Nanobody mutations against a Post-SET domain-containing protein

The target, a Post-SET domain-containing protein from Actinomycetota: MGTREERIGKNEALFREVNERIREITTYDEDAEFLCECGDATCTEAIHMTLGEYEGLRADPTHFAVIAGHELPDVEQVILQNDRFAVVEKGIGDATKVALETDPRS

The starting nanobody, numbered sequentially along the chain: QVQLQESGGGLVQAGGSLRLSCAASGNTSGLNRNGWYRQAPGKEREFVAGIADDETRYADSVKGRFTISRDNAKNTVYLQMNSLKPEDTAVYYCAAIDSETPLFYWGQGTQVTVSS

Here is the predicted structure of the unmutated complex.
């Protein structure tokens, strides 16, 4: 088993990869249901995002979208929140390293 | 390809119990995260329960009443629903993540109706 931060980063990266596949199959709709990208392996909750919101999210590999309240304040900070989701930015640590190394857009 | 099929839904009196099943077929070797959702008429689909390995998570509205479990030999996930209330009336969907592809799969849904 990896450390807690490595496990968090791997879970977040997995959810991000699933969301990339959702993005790929979402044709010309303005909205889609994406997975919450938090570090909880048991979370399969969905968030409603426009494609523009999702593409903006992917511009920074340290940014993830989560259900409000699913953020982990010791490894990330909320930088944006609306009535459907929060965007977190990873701090410094192993979870951030995983986020950068697994960037699906690099 | 993976297919998920729910079963076990139906009509039940308030206070009763029901067990939903979600059978997975196809290439199931990477399925290691499962969940249940529900959608009541006129509402958005909401999370009910999730399971990954031995860890489980529940929505606050069902904690203590619902139990998610997984039988790996049968590739089947269950949702045991006890102390049912009319507000539990919804179409219930199972979901799974295949961590190897990676893909997210939905079932077709099963109706649960709780009469008062």
């Amino acid at each position: 088993m990896g450390t807690r931060e490595e496990r968090i980063g791997k879970n977040e990266a997995l959810f991000r990869e699933v969301n990339e596949r959702i993005r790929e199959i979402t044709t010309y709709d303005e909205d889609a249901e994406f997975l919450c990208e938090c570090g909880d392996a048991t979370c399969t909750e969905a968030i409603h995002m426009t494609l523009g919101e999702y593409e903006g999210l992917r511009a920074d590999p340290t940014h993830f979208a989560v259900i409000a309240g699913h953020e982990l304040p010791d490894v990330e900070q909320v930088i944006l929140q609306n009535d459907r989701f929060a965007v977190v930015e990873k701090g410094i640590g192993d979870a951030t390293k995983v986020a950068l190394e697994t960037d699906p857009r690099s | 390809q993976v297919q998920l099929q729910e079963s076990g839904g139906g009509l039940v009196q308030a206070g009763g119990s029901l067990r939903l099943s979600c059978a997975a077929s196809g290439n199931t070797s990477g399925l290691n995260r499962n969940g249940w959702y529900r959608q009541a008429p006129g509402k958005e689909r909401e999370f009910v329960a999730g399971i990954a390995d031995d860890e489980t998570r529940y929505a606050d509205s069902v904690k203590g009443r619902f139990t998610i479990s997984r039988d790996n030999a049968k590739n089947t996930v269950y949702l045991q629903m006890n102390s049912l209330k009319p507000e539990d009336t919804a179409v219930y969907y199972c979901a799974a993540i295949d961590s190897e592809t990676p893909l997210f799969y939905w079932g077709q849904g099963t109706q649960v109706t709780v009469s008062s």

All structures and binding outcomes here were predicted by computation, and none was measured.

Trial 1. P102T, in the nanobody's CDR3, was computed to be favorable. Proline had rested against L14 and E17 on a target helix. Threonine kept E17, traded L14 for V18 and hydrogen-bonded to the target's R21, which a proline side chain cannot do. Elsewhere, the nanobody's R45 gained a salt bridge to the target's E33. T102 was carried forward.

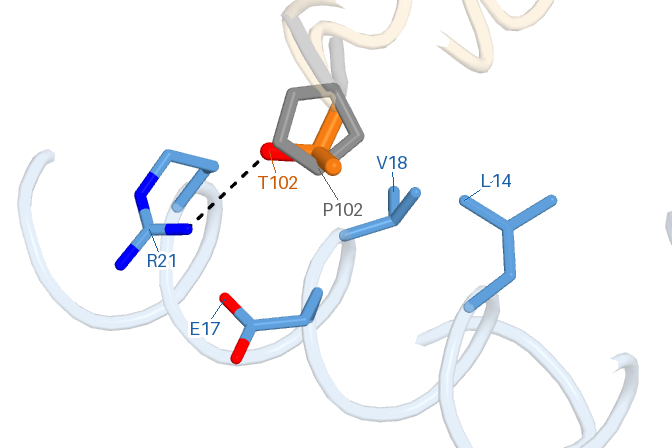
P102T beside target L14, E17, V18 and R21, with the old side chain gray, the new one orange and target residues blue. Here and below, any dashes link polar atoms that lie close in one sampled model; only those that persist from model to model count as bonds in the text.

Trial 2. R33N in CDR1, with S99A and T102A in CDR3, was computed to be strongly unfavorable. No reliable complex emerged. R33 had hydrogen-bonded to the target's N11 and lain against L14 and A41, S99 had touched L14, and T102 had bonded to R21. All three side chains were shortened together, so the loss could not be assigned to any one.

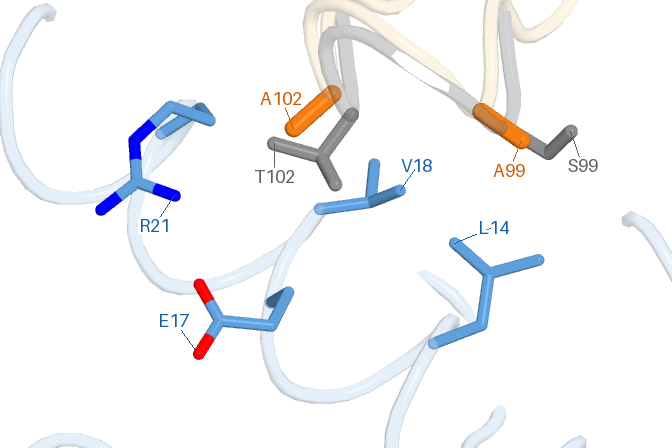
T102A and S99A on the earlier pose, with target L14, E17, V18 and R21.

Trial 3. G50K, in CDR2, came out strongly unfavorable in the computation. Glycine had only grazed the target's T42, and with lysine the nanobody found no convincing placement. A positive charge might seem suited to this acidic loop, but there was probably no room for so long a side chain.

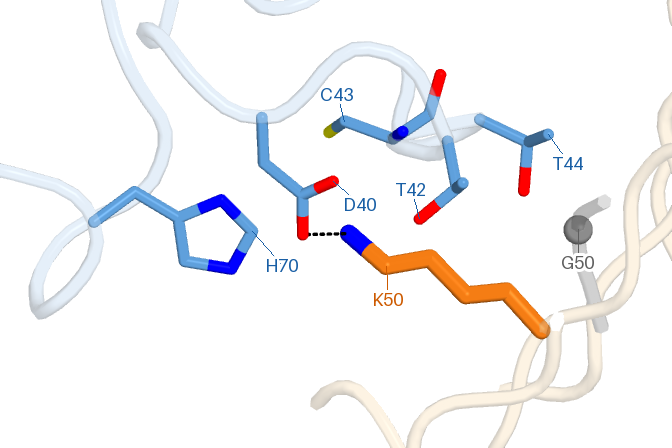
G50K near target D40, T42, C43, T44 and H70.

Trial 4. For N32F, in CDR1, the computed effect was strongly unfavorable. Asparagine had made no consistent contact with the target, so the contacts did not explain why the docking became uncertain. Perhaps the ring could not be accommodated in the loop as it then stood.

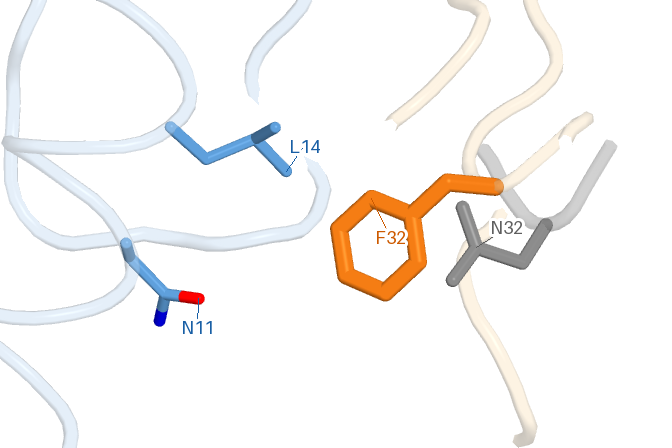
N32F on the earlier pose, near target N11 and L14.

Trial 5. R33L was computed to be strongly unfavorable. Arginine had offered this CDR1 site both a polar tip for the target's N11 and a greasy stem for L14 and A41. Leucine, shorter and without a side-chain hydrogen-bond donor, could mimic only the stem, and the model no longer settled on a binding mode.

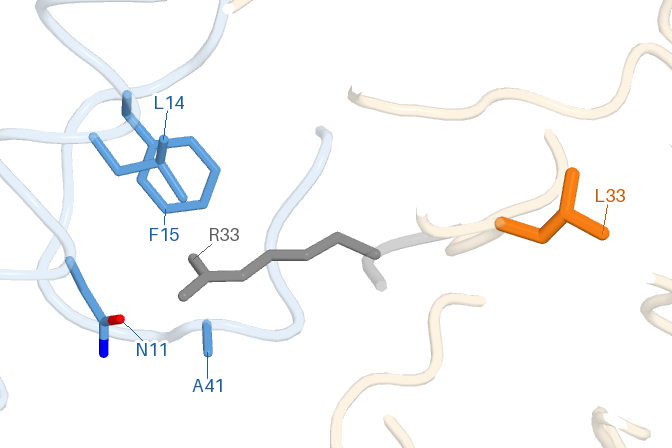
R33L on the earlier pose, with target N11, L14, F15 and A41.

Trial 6. R33N, now by itself, was also computed to be strongly unfavorable. Again there was no dependable complex. Asparagine could donate hydrogen bonds but probably could not cover the target's L14 and A41 as arginine had, so polarity alone seemed insufficient.

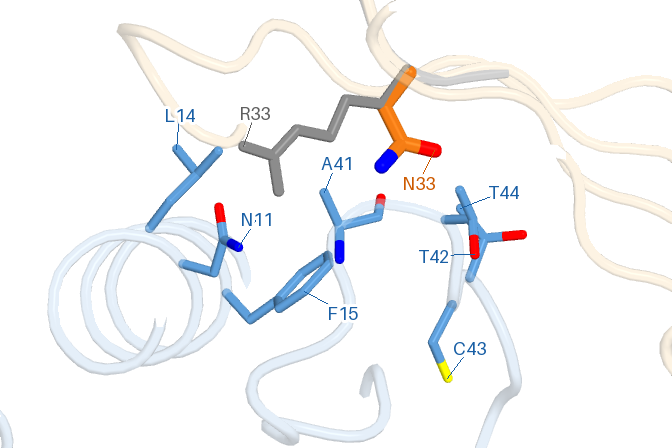
R33N on the earlier pose, with target N11, L14, F15 and A41 through T44.

Trial 7. N32F and R33N in CDR1, together with S99A in CDR3, were computed to be strongly favorable. F32 lay against the target's L14, F15 and A41, largely taking over the surface arginine had covered, while N33 hydrogen-bonded to the backbone of A41. A99 stayed on L14, and the nanobody's I97 gained contact with the target's V18. Both CDR1 mutations had been damaging alone, which suggested they depended on each other: shortening residue 33 may have freed space that the ring then filled. S99A was never tested alone, so its share remained unknown. All three were carried forward.

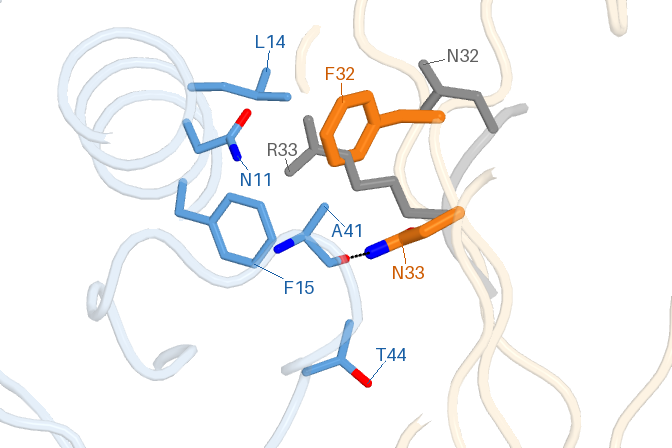
R33N and N32F with target N11, L14, F15, A41 and T44.

Trial 8. Against this updated design, A99W was computed to be strongly unfavorable. Alanine had sat on the target's L14, and tryptophan left the complex poorly defined. Although the surface is hydrophobic, it apparently had no space for an indole, perhaps because the nanobody's F32 also leaned on L14.

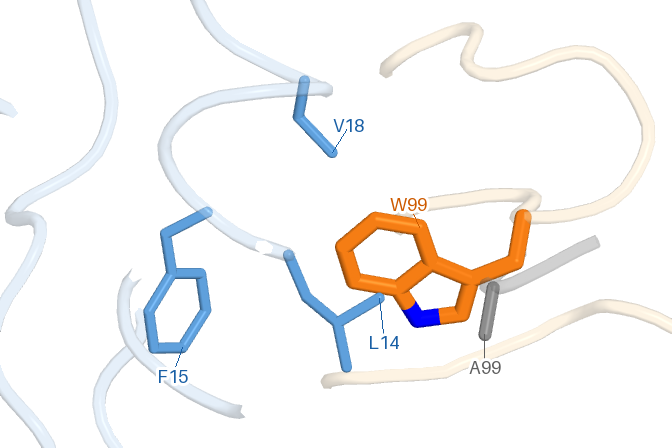
A99W near target L14, F15 and V18.

Trial 9. F104M, in CDR3, was computed to be neutral. Methionine lay against L35, on a target strand, just as phenylalanine had, suggesting that this contact did not require an aromatic ring. The best design so far kept F104.

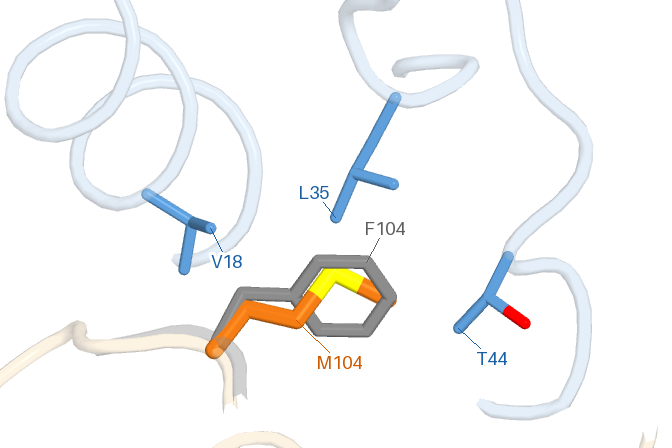
F104M with target V18, L35 and T44.

Trial 10. The computation rated R57H, in CDR2, strongly unfavorable. In the best design so far, arginine formed salt bridges with the target's D40 and E45 and lay along T42 and C43. Histidine is shorter and mostly uncharged at neutral pH, so it probably could not serve those carboxylates, and no trustworthy arrangement was found.

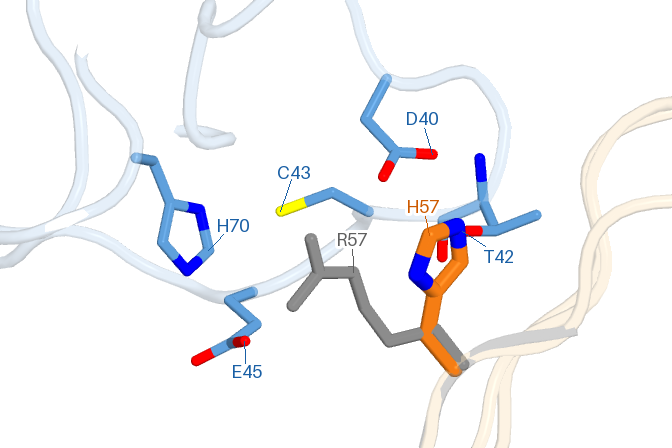
R57H on the earlier pose, with target D40, T42, C43, E45 and H70.

Trial 11. T102W was computed to be strongly unfavorable. Tryptophan still touched the target's E17 and V18, but the hydrogen bond to R21 disappeared. The nanobody's I97 also lost the target's V18, and its L103 lost R21, as though the bulky ring had eased CDR3 away from the helix.

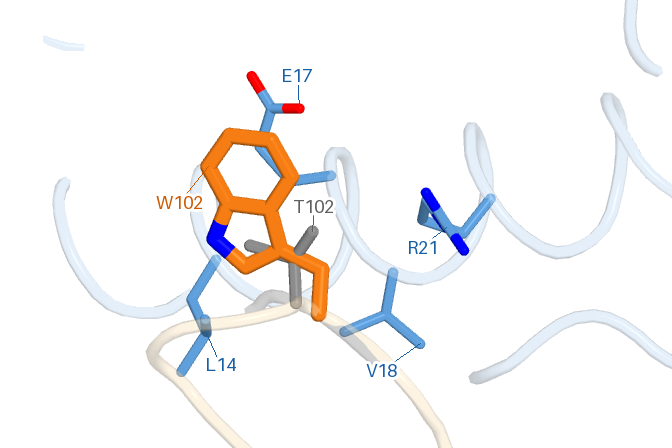
T102W with target L14, E17, V18 and R21.

Trial 12. G50T gave a strongly unfavorable computed result. Even a modest, uncharged side chain in place of the glycine that brushed the target's T42 left the docking unresolved. Taken with G50K, this pointed to a lack of space, or a backbone shape that needed glycine.

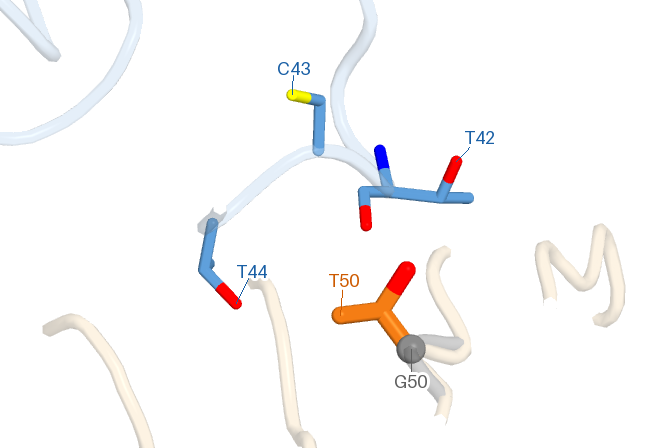
G50T on the earlier pose, near target T42, C43 and T44.

Trial 13. F32D was computed to be strongly unfavorable. The ring had covered the target's nonpolar L14, F15 and A41, and without it no credible complex formed. Aspartate offers little hydrophobic surface, and burying its charge there would likely be costly.

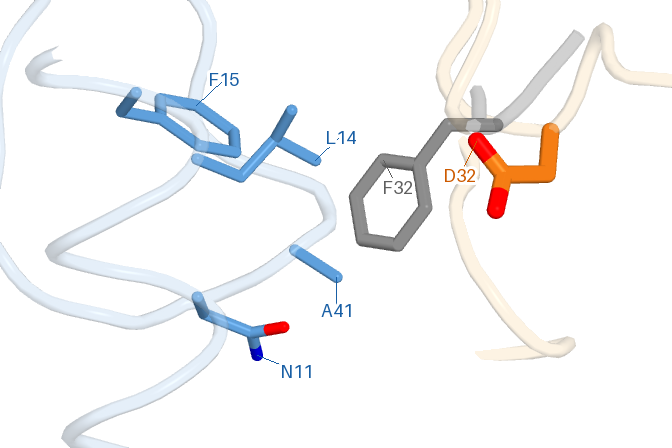
F32D on the earlier pose, with target N11, L14, F15 and A41.

Trial 14. Three CDR2 mutations, A52L, T56N and R57H, were together computed to be strongly unfavorable. A52 had nestled against the target's A41, T56 had skimmed T42, and R57 had paired with D40 and E45. The variant could not be placed reliably. Since R57H had been similarly damaging alone, little could be learned about the other two.

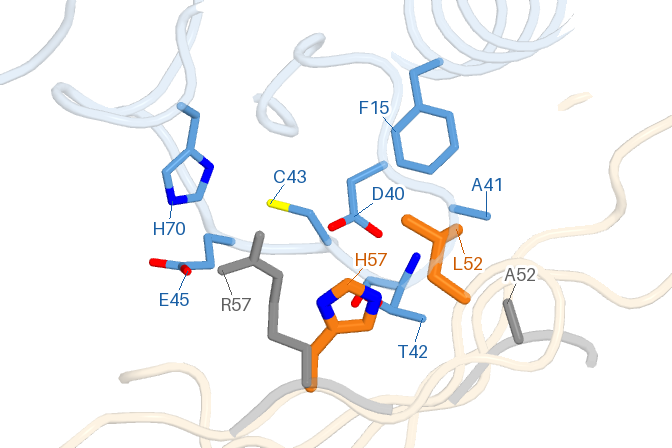
R57H and A52L on the earlier pose, with target F15, D40 through C43, E45 and H70.

Trial 15. R57Y in CDR2, combined with A99M and F104W in CDR3, was computed to be strongly unfavorable. The set removed the charge facing the target's D40 and E45 and added bulk at L14 and L35, leaving no well-defined complex. Earlier trials cast suspicion on the first two mutations, but none was isolated.

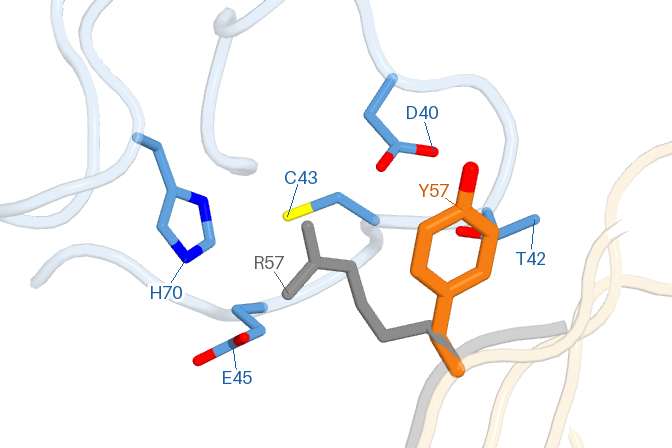
R57Y on the earlier pose, with target D40, T42, C43, E45 and H70.

Trial 16. For F104R, the computed outcome was strongly unfavorable. Phenylalanine had rested on the target's L35, and arginine yielded no consistent binding mode. Because methionine had been tolerated, the likelier problem was a charge against a hydrophobic surface, rather than loss of the ring.

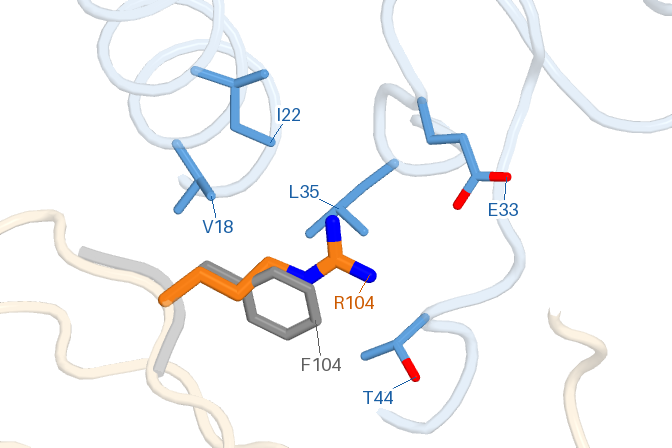
F104R on the earlier pose, with target V18, I22, E33, L35 and T44.

Trial 17. N33L and G35W in CDR1, with E55S in CDR2, were computed to be strongly unfavorable. Leucine could not keep N33's hydrogen bond to the backbone of the target's A41, and tryptophan added bulk where glycine had made no regular contact. Serine removed a negative charge near the target's D40, but the complex became too uncertain to reveal any benefit or apportion blame.

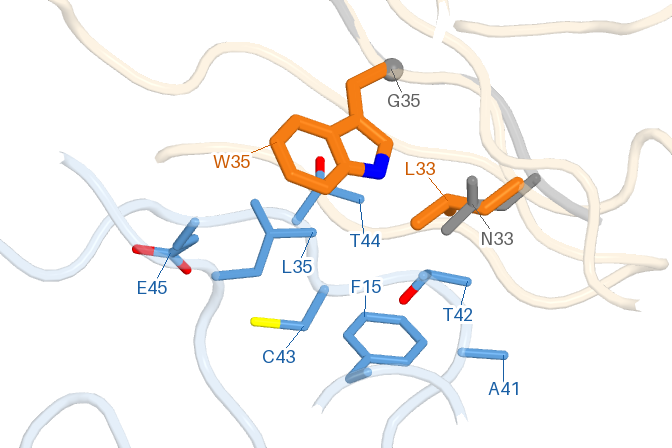
N33L and G35W on the earlier pose, with target F15, L35 and A41 through E45.

Trial 18. F104L was computed to be favorable, and it was kept. Where phenylalanine had pressed on the target's L35, leucine only lightly touched V18, I22 and L35. Such light contacts did not clearly explain the gain, though a compact, branched side chain may have fitted more easily between helix and strand.

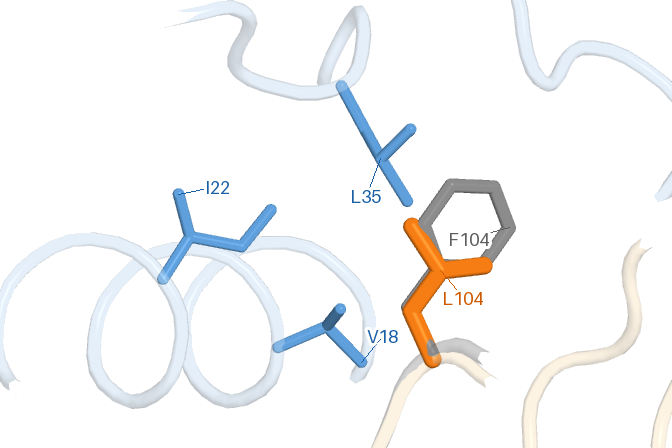
F104L with target V18, I22 and L35.

The best design overall carried N32F, R33N, S99A, P102T and F104L. It was computed to be strongly favorable relative to the start, although its predicted interface was only moderately confident.

Its sequence: QVQLQESGGGLVQAGGSLRLSCAASGNTSGLFNNGWYRQAPGKEREFVAGIADDETRYADSVKGRFTISRDNAKNTVYLQMNSLKPEDTAVYYCAAIDAETTLLYWGQGTQVTVSS

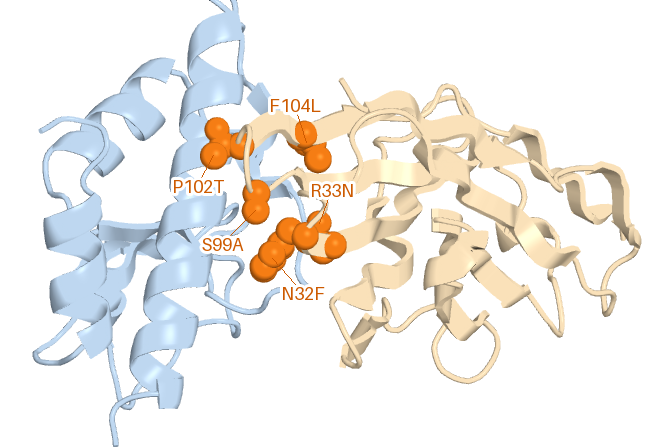
The final complex, with the target pale blue, the nanobody pale orange and side chains that differ from the start as orange spheres.

The predictions favored close, uncrowded cover of the target's hydrophobic L14, F15, V18 and L35. The nanobody supplied this through an aromatic F32, an aliphatic I97 and a small A99, with leucine preferred at 104 on the margin. F32 helped only in company with A99 and N33, which bonded to the backbone of the target's A41. At the target's R21, the predictions favored a small hydrogen-bonding residue at nanobody position 102, with L103 packed alongside.

On the target's acidic loop, they favored the long, positive R57 facing D40, with glycine kept at nanobody position 50. The nanobody's Y37 hydrogen-bonded to the target's T44 and its F47 lay against E45, though neither was varied, and whether relieving the like charges of nanobody E55 and target D40 would help remained open. The changes to avoid, by these predictions, were charges at nanobody positions 32 and 104, tryptophan at 99 or 102, added bulk at 50, loss of the arginine at 57, and changing either 32 or 33 without regard to the other.